# Changing a minibinder against ribosomal protein S8

We began with a 64-residue minibinder, two helices joined by a loop, for which no position on the target could be predicted with confidence. That target was the 30S ribosomal protein S8 from a Saprospiraceae bacterium, or possibly one domain of it.

Target sequence: MVKEKTKELYDKALKWIYRKKFYGVKAKIEPFEAPKTFQRKQDDSTIAPDITALRNERKSFFDIVLKKEARRRLAGKWRLMQELASRSGGKLYLFTPKGHHAFAERVVEKYGLEANIIRLF

Starting binder: MSKSKGKMTPAEKRAKEIKRLKDVISLLLENAEEYAENNKNPKDLKKFLLKSAKKVMKKLKKLQ

Computed backbone of the complex, before any changes:
Amino acid sequence: MVKEKTKELYDKALKWIYRKKFYGVKAKIEPFEAPKTFQRKQDDSTIAPDITALRNERKSFFDIVLKKEARRRLAGKWRLMQELASRSGGKLYLFTPKGHHAFAERVVEKYGLEANIIRLF
Amino acid sequence: MSKSKGKMTPAEKRAKEIKRLKDVISLLLENAEEYAENNKNPKDLKKFLLKSAKKVMKKLKKLQ
């Protein structure tokens, strides 16, 4: 089971994104410009989407899903991304590697998220 | 009553939805206090997220 957001996973996600005619791509991987960050006030830590991109001038947010025990914090991140996307009519996309799809579905259902879940396998 | 574990009554479905909406509200309120956008007025994101939470609170009141 994949435990890290590898270059291979980013390459699969980006391939899907370009095929769907997104542009202006930012990603947390070289050679891309990194997406904008958001700071947590309590500990000055940052949170950023894995990828952002535009389609029809609408900004969408993308995360690569890996199972983790801190589901509430992850849901908080995804909810924030969902709300930010809604400002311009964009969407939240969740890319799931093999073994991670059911986890993403459970989190989306439990927290009432509006996300498109895309298998990367 | 153990035989109904996989199938919920209308009252059980309503109670589950109430709990789900409370969790959504809690999540939105936490995000409103925890995050700020870089290079933007920090109150703008907070106001936007609080507005979303108020919409969910209205839904919750209709179920109670």
């Amino acid at each position: 089971m994949v435990k890290e957001k590898t270059k291979e996973l980013y390459d699969k996600a980006l391939k899907w994104i370009y095929r769907k005619k997104f542009y202006g791509v930012k990603a947390k991987i070289e050679p891309f410009e990194a997406p904008k960050t958001f700071q947590r006030k309590q500990d000055d830590s940052t949170i950023a989407p894995d990828i952002t991109a535009l389609r029809n001038e609408r900004k969408s947010f993308f995360d690569i899903v890996l199972k983790k025990e801190a589901r509430r914090r992850l849901a908080g991140k995804w909810r924030l991304m969902q709300e930010l996307a809604s400002r311009s009519g964009g969407k939240l996309y969740l890319f799931t590697p093999k073994g991670h799809h059911a986890f993403a579905e459970r989190v989306v259902e439990k927290y009432g998220l509006e996300a498109n879940i895309i298998r990367l396998f | 009553m153990s035989k109904s574990k996989g199938k919920m009554t209308p009252a059980e479905k309503r109670a589950k939805e109430i709990k789900r909406l409370k969790d959504v509200i809690s999540l939105l309120l936490e995000n409103a206090e925890e995050y700020a956008e870089n290079n933007k007025n920090p109150k703008d994101l907070k106001k936007f997220l609080l507005k979303s939470a108020k919409k969910v609170m209205k839904k919750l009141k209709k179920l109670q």

All structures and effects on binding were computed, not measured. In each trial, a script altered the best design so far, which I'll call the incumbent.

## Trial 1: p.Tyr35Glu

The first change, p.Tyr35Glu, was predicted to impair binding. It replaced an aromatic ring in the binder's loop with an acid, but neither version docked reliably, so I can't point to a lost contact.

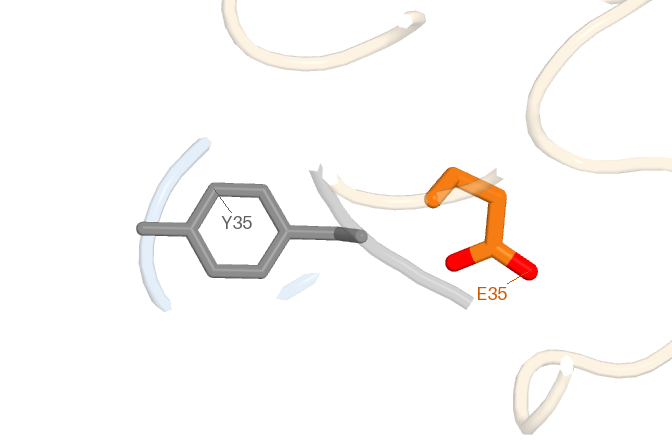
p.Tyr35Glu, old binder overlaid on the new pose, with the old side chain gray and the new orange; target residues, blue elsewhere, were too distant to draw. These views use one predicted model apiece and draw its polar contacts as dashes; the description keeps to bonds found in a majority of the models.

## Trial 2: p.Glu34Arg and p.Glu37Asn

Together, p.Glu34Arg and p.Glu37Asn scored below the incumbent. They reversed a charge in the binder's first helix and removed one in its loop. The pose remained uncertain, and neither change could be blamed alone.

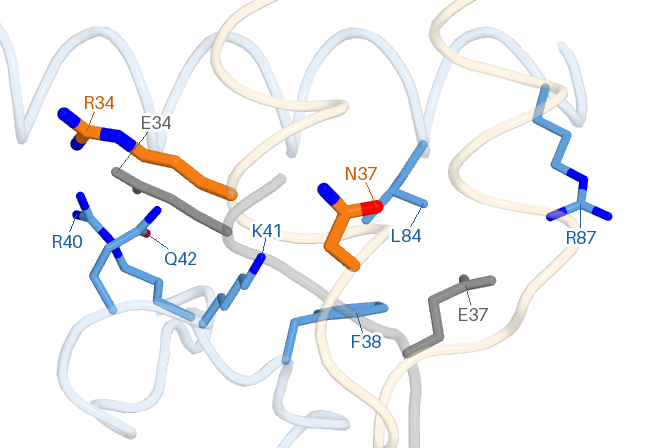
p.Glu34Arg and p.Glu37Asn, with target Phe38, Arg40, Lys41 and Arg87.

## Trial 3: p.Arg20Trp and p.Asn38Leu

The pair p.Arg20Trp and p.Asn38Leu was also predicted to impair binding. Adding hydrophobic side chains to the first helix and loop produced no settled pose, leaving the cause unknown.

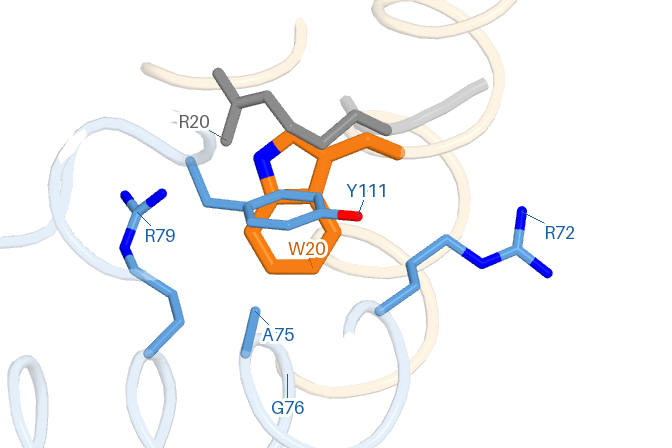
p.Arg20Trp, old binder overlaid on the new pose, with target Arg72, Arg79 and Tyr111.

## Trial 4: p.Lys62Ala

With p.Lys62Ala, the design scored about level with the incumbent, which stayed. The alanine, near the end of the binder's second helix, made no consistent contact with the target.

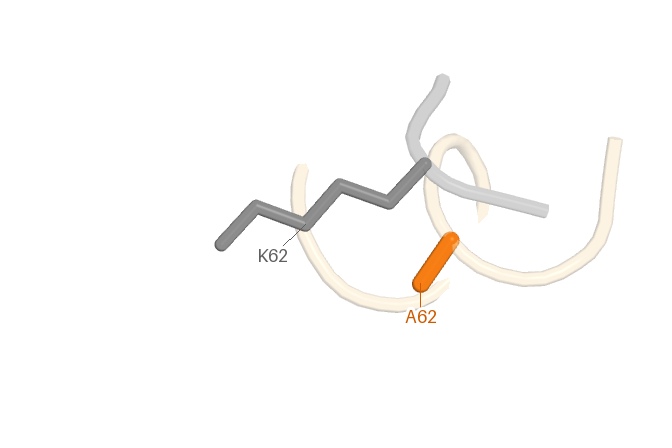
p.Lys62Ala, with no target residue near enough to draw.

## Trial 5: p.Leu28Tyr and p.Glu30Asp

Combining p.Leu28Tyr with p.Glu30Asp gave a design that scored below the incumbent. The first helix received a bulkier side chain and a shorter acid, but without a trustworthy pose there was no structural explanation.

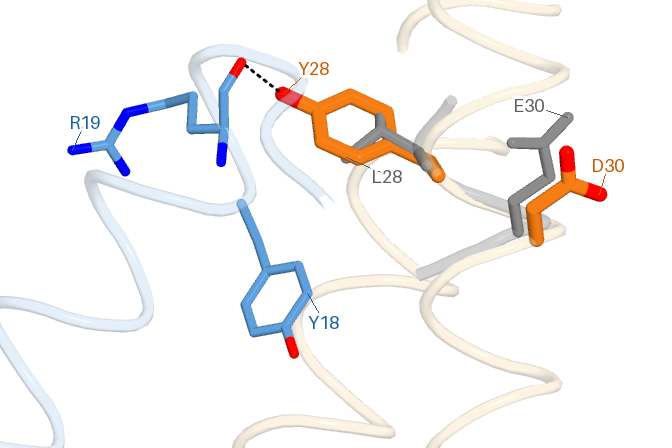
p.Leu28Tyr and p.Glu30Asp, old binder overlaid on the new pose, with target Tyr18 and Arg19.

## Trial 6: p.Asn38Pro

Next came p.Asn38Pro, which was predicted to improve binding and was carried forward. The previously unplaced binder now had a defined position, with its loop proline against target Lys36 and Phe38. Proline restricts the backbone and offers a nonpolar ring, so it may have both shaped the loop and suited that surface. Leucine here had not helped in trial 3, although a second change clouded that comparison.

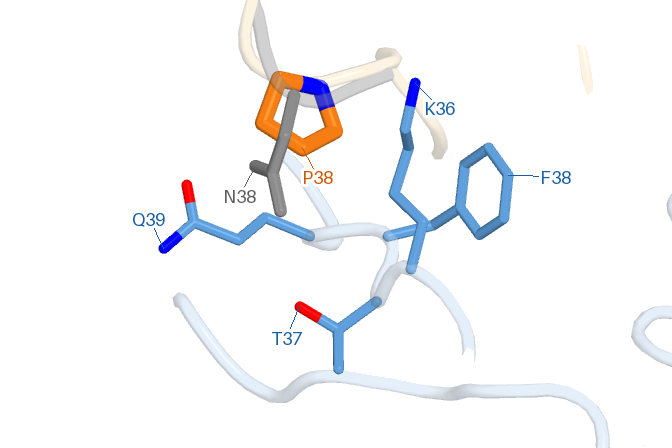
p.Asn38Pro, with target Lys36, Thr37, Phe38 and Gln39.

## Trial 7: p.Glu37Phe

One position earlier, p.Glu37Phe scored below the new incumbent. Binder Glu37 had rested on target Phe38 and formed a salt bridge with target Arg87; with phenylalanine, the pose became uncertain. An aromatic ring apparently could not compensate for the missing charge pair.

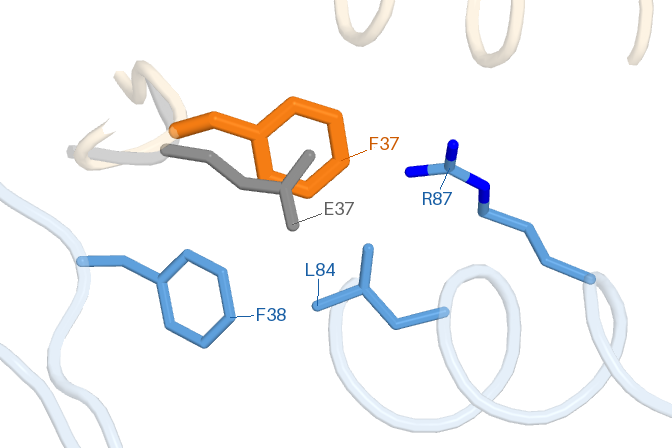
p.Glu37Phe, with target Phe38, Leu84 and Arg87.

## Trial 8: p.Leu45Val

The change p.Leu45Val was predicted to impair binding severely. Leu45, in the binder's second helix, had packed against target Leu80, whereas the valine variant had no reliable placement. Valine is shorter and branches closer to the backbone, so it probably could not fill the same space.

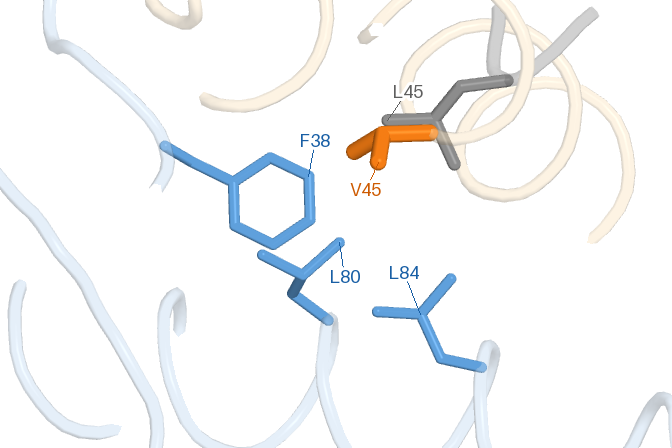
p.Leu45Val, with target Phe38, Leu80 and Leu84.

## Trial 9: p.Leu45Ala

At the same site, p.Leu45Ala scored far below the incumbent. Again, packing on target Leu80 gave way to an uncertain pose. Because alanine favors helices, the two results pointed to lost hydrophobic reach more than to a weakened helix.

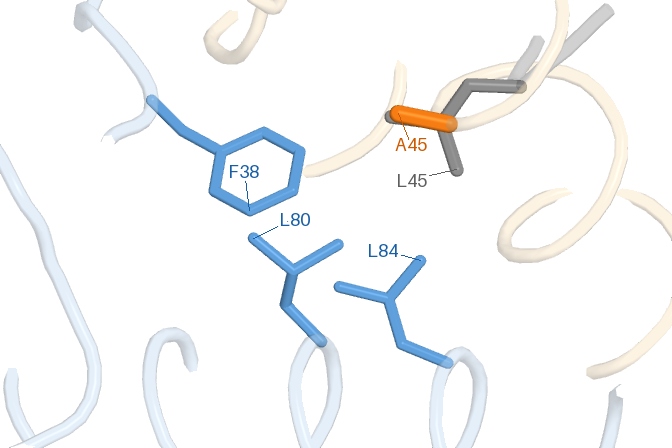
p.Leu45Ala, with target Phe38, Leu80 and Leu84.

## Trial 10: p.Ala36Ile and p.Phe48Leu

Made together, p.Ala36Ile and p.Phe48Leu scored above the incumbent, and both were kept. In the binder's loop, Ile36 retained alanine's backbone-to-backbone hydrogen bond with target Gln39 and added packing against target Lys41. That lysine also gained a hydrogen bond from the backbone of binder Glu33. In the second helix, binder Leu48 lay against target Glu83 and Arg87, as phenylalanine had. The added contacts were a plausible source of the gain, but neither change was tested alone.

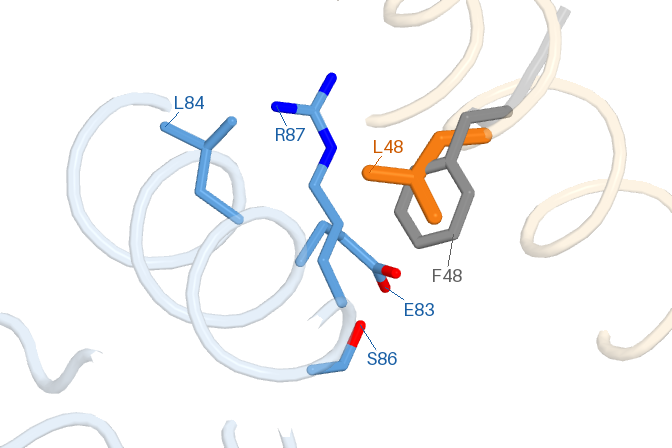
p.Phe48Leu, with target Glu83, Leu84, Ser86 and Arg87.

## Trial 11: p.Arg20Pro

Predicted binding was essentially unchanged by p.Arg20Pro, and arginine stayed. Binder Arg20 had packed against target Lys110, while proline only grazed target Glu109 through Gly112. Elsewhere, binder Val24 gained packing on target Arg79, and binder Lys19 approached the similarly charged target Lys110. Proline usually disturbs a helix, but gains and losses may have balanced here.

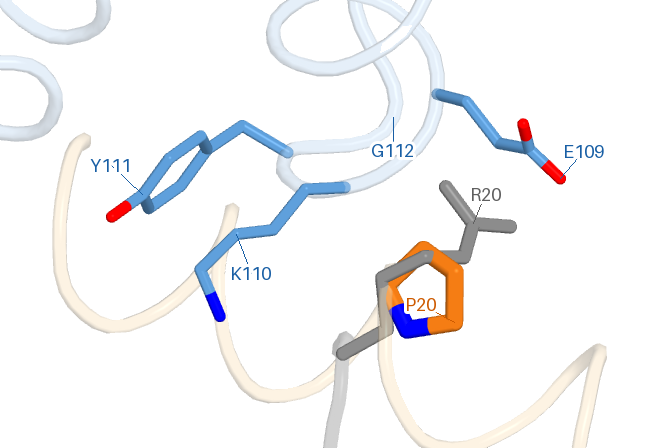
p.Arg20Pro, with target Glu109, Lys110, Tyr111 and Gly112.

## Trial 12: p.Leu48Val

The p.Leu48Val variant scored far below the incumbent. Where binder Leu48 had packed against target Glu83 and Arg87, valine scarcely reached Glu83, and binder Pro38 lost its packing on target Lys36. As at binder position 45, valine seemed too short to span the gap.

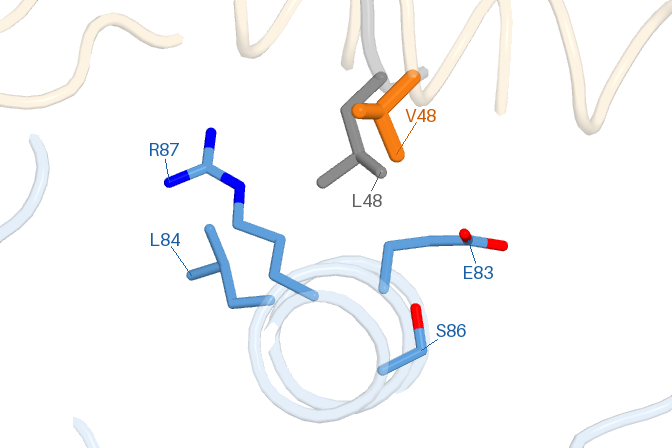
p.Leu48Val, with target Glu83, Leu84, Ser86 and Arg87.

## Trial 13: p.Val24Ala

In the first helix, p.Val24Ala was predicted to improve binding and joined the incumbent. Both side chains only brushed target Arg79 and Tyr111, and the only addition was a normally unfavorable approach of binder Lys19 to target Lys110. The contacts therefore did not explain the gain. Alanine's smaller size or greater preference for helices may have helped.

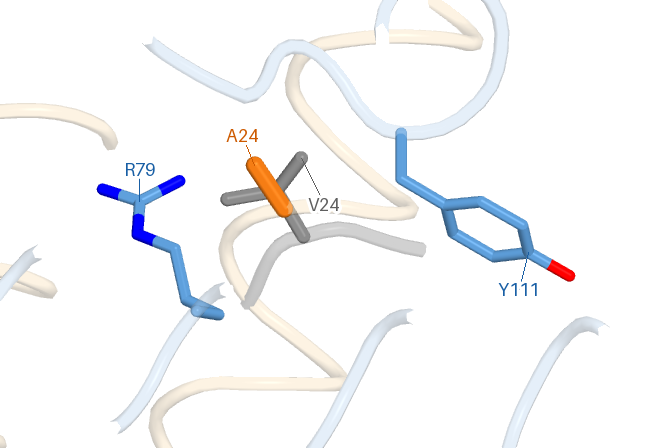
p.Val24Ala, with target Arg79 and Tyr111.

## Trial 14: p.Ala24Ile

Then p.Ala24Ile was predicted to impair binding greatly. Isoleucine packed against target Tyr111, which alanine had hardly touched, but binder Asp23 lost its own packing on that ring. Binder Lys16 also lost a salt bridge with target Glu109, while binder Lys19 moved away from target Lys110. The extra bulk may have wedged this stretch of helix off the target.

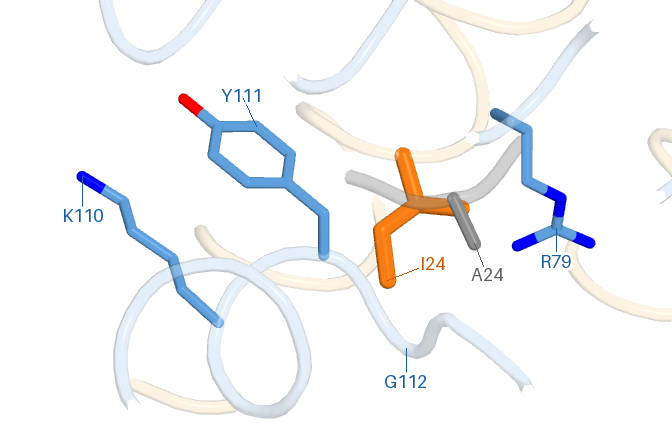
p.Ala24Ile, with target Arg79, Lys110 and Tyr111.

## Trial 15: p.Ala24Trp

With p.Ala24Trp, the design again scored far below the incumbent. Tryptophan turned a glancing contact with target Arg79 into packing, but binder Arg20 lost a hydrogen bond to the backbone of target Glu109. Alanine had now outscored valine, isoleucine and tryptophan, suggesting that a small residue here let its neighbors reach their partners.

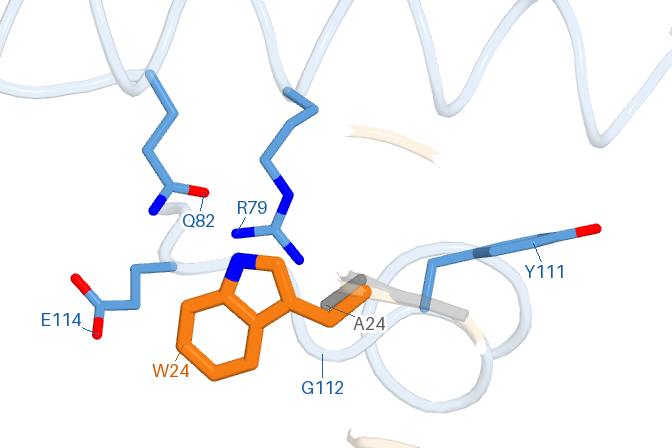
p.Ala24Trp, with target Arg79, Gln82 and Tyr111.

## Trial 16: p.Pro38Gly

Back in the loop, p.Pro38Gly was predicted to impair binding sharply. Proline had nestled against target Lys36, Thr37 and Phe38; with glycine, the binder could no longer be placed reliably. Glycine lacks both the ring and the backbone restraint, so the result fitted either explanation from trial 6.

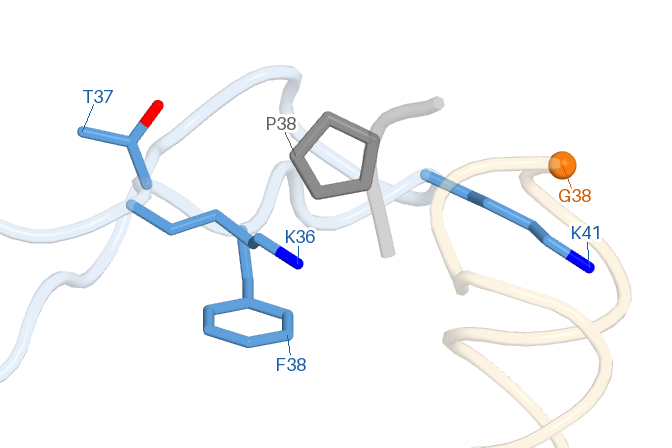
p.Pro38Gly, variant overlaid on the earlier pose, with target Lys36, Thr37, Phe38 and Lys41.

## Trial 17: p.Leu28Pro and p.Leu48Phe

The combination of p.Leu28Pro and p.Leu48Phe scored far below the incumbent. Binder Leu28 had packed against target Arg79 and Glu83, and proline kept only the arginine contact. Binder Phe48, like leucine, met target Glu83 and Arg87.

Elsewhere, binder Ser52 gained a hydrogen bond to target Arg79, but binder Pro38 lost packing on target Lys36 and Thr37, and binder Lys40 neared the like charge of target Lys36. Proline may have distorted the first helix, although its effect could not be separated from that of phenylalanine.

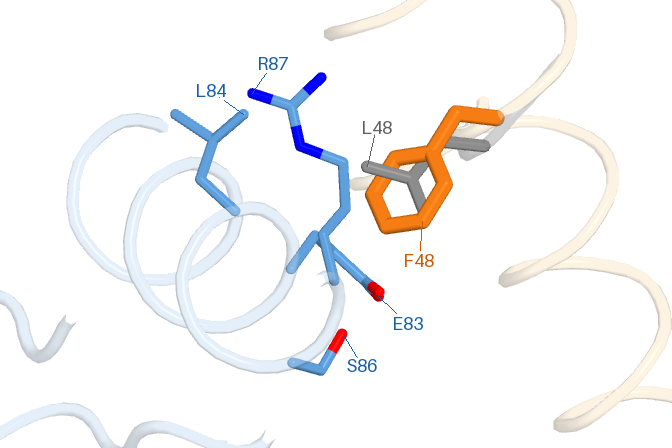
p.Leu48Phe, with target Glu83, Leu84, Ser86 and Arg87.

## Trial 18: p.Asp23Asn

The change p.Asp23Asn scored above the incumbent and was kept. In the first helix, asparagine preserved aspartate's packing on target Tyr111 and added a hydrogen bond to the backbone of target Lys110. An amide can donate to a backbone carbonyl, as a charged aspartate cannot, which plausibly explained the gain.

The surroundings shifted too. Binder Lys16 and Arg20 gained packing on target Glu109, as did binder Leu27 on target Gly76. Binder Lys19 withdrew from target Lys110, and binder Leu48 lost its packing on target Arg87.

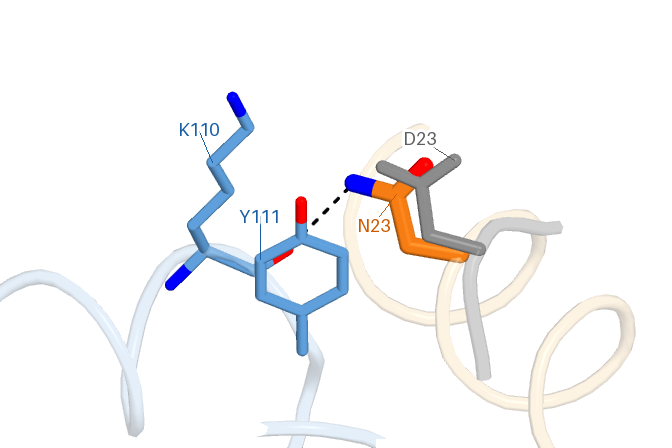
p.Asp23Asn, with target Lys110 and Tyr111.

## The resulting design

That incumbent was the best overall and scored far above the start. It carried p.Asp23Asn, p.Val24Ala, p.Ala36Ile, p.Asn38Pro and p.Phe48Leu, and its interface was predicted with confidence.

Final binder: MSKSKGKMTPAEKRAKEIKRLKNAISLLLENAEEYIEPNKNPKDLKKLLLKSAKKVMKKLKKLQ

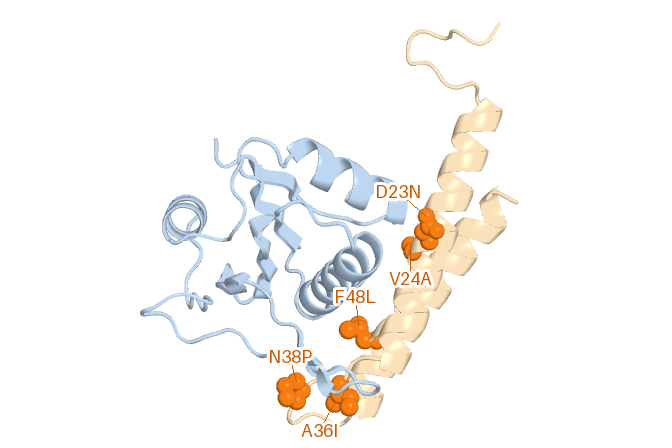
The whole final complex, target pale blue and binder pale orange, with side chains that differed from the start as orange spheres.

## What this target wanted from a binder

In the binder's first helix, the predictions favored a hydrogen-bond donor at position 23, facing the backbone of target Lys110, and a small alanine at 24. Binder Leu27 and Leu28 supplied packing around target Arg79. Salt bridges joined binder Lys16 and Arg20 to target Glu109, binder Glu30 to target Arg72, and binder Glu34 to target Arg40. Of those charged binder residues, only Arg20 was changed alone, with little effect at that stage.

In the binder's loop, they favored proline at 38 against target Phe38 and an acid at 37 facing target Arg87. Binder Tyr35 lay against target Arg40, Ile47 and Leu80, while binder Ile36 paired its backbone with target Gln39. In the second helix, they favored leucines at 45 and 48, long enough to reach target Leu80 and Glu83.

The changes to avoid, according to these predictions, were shortening either of those leucines, adding bulk at binder position 24, and giving the loop glutamate at 35, phenylalanine at 37 or glycine at 38.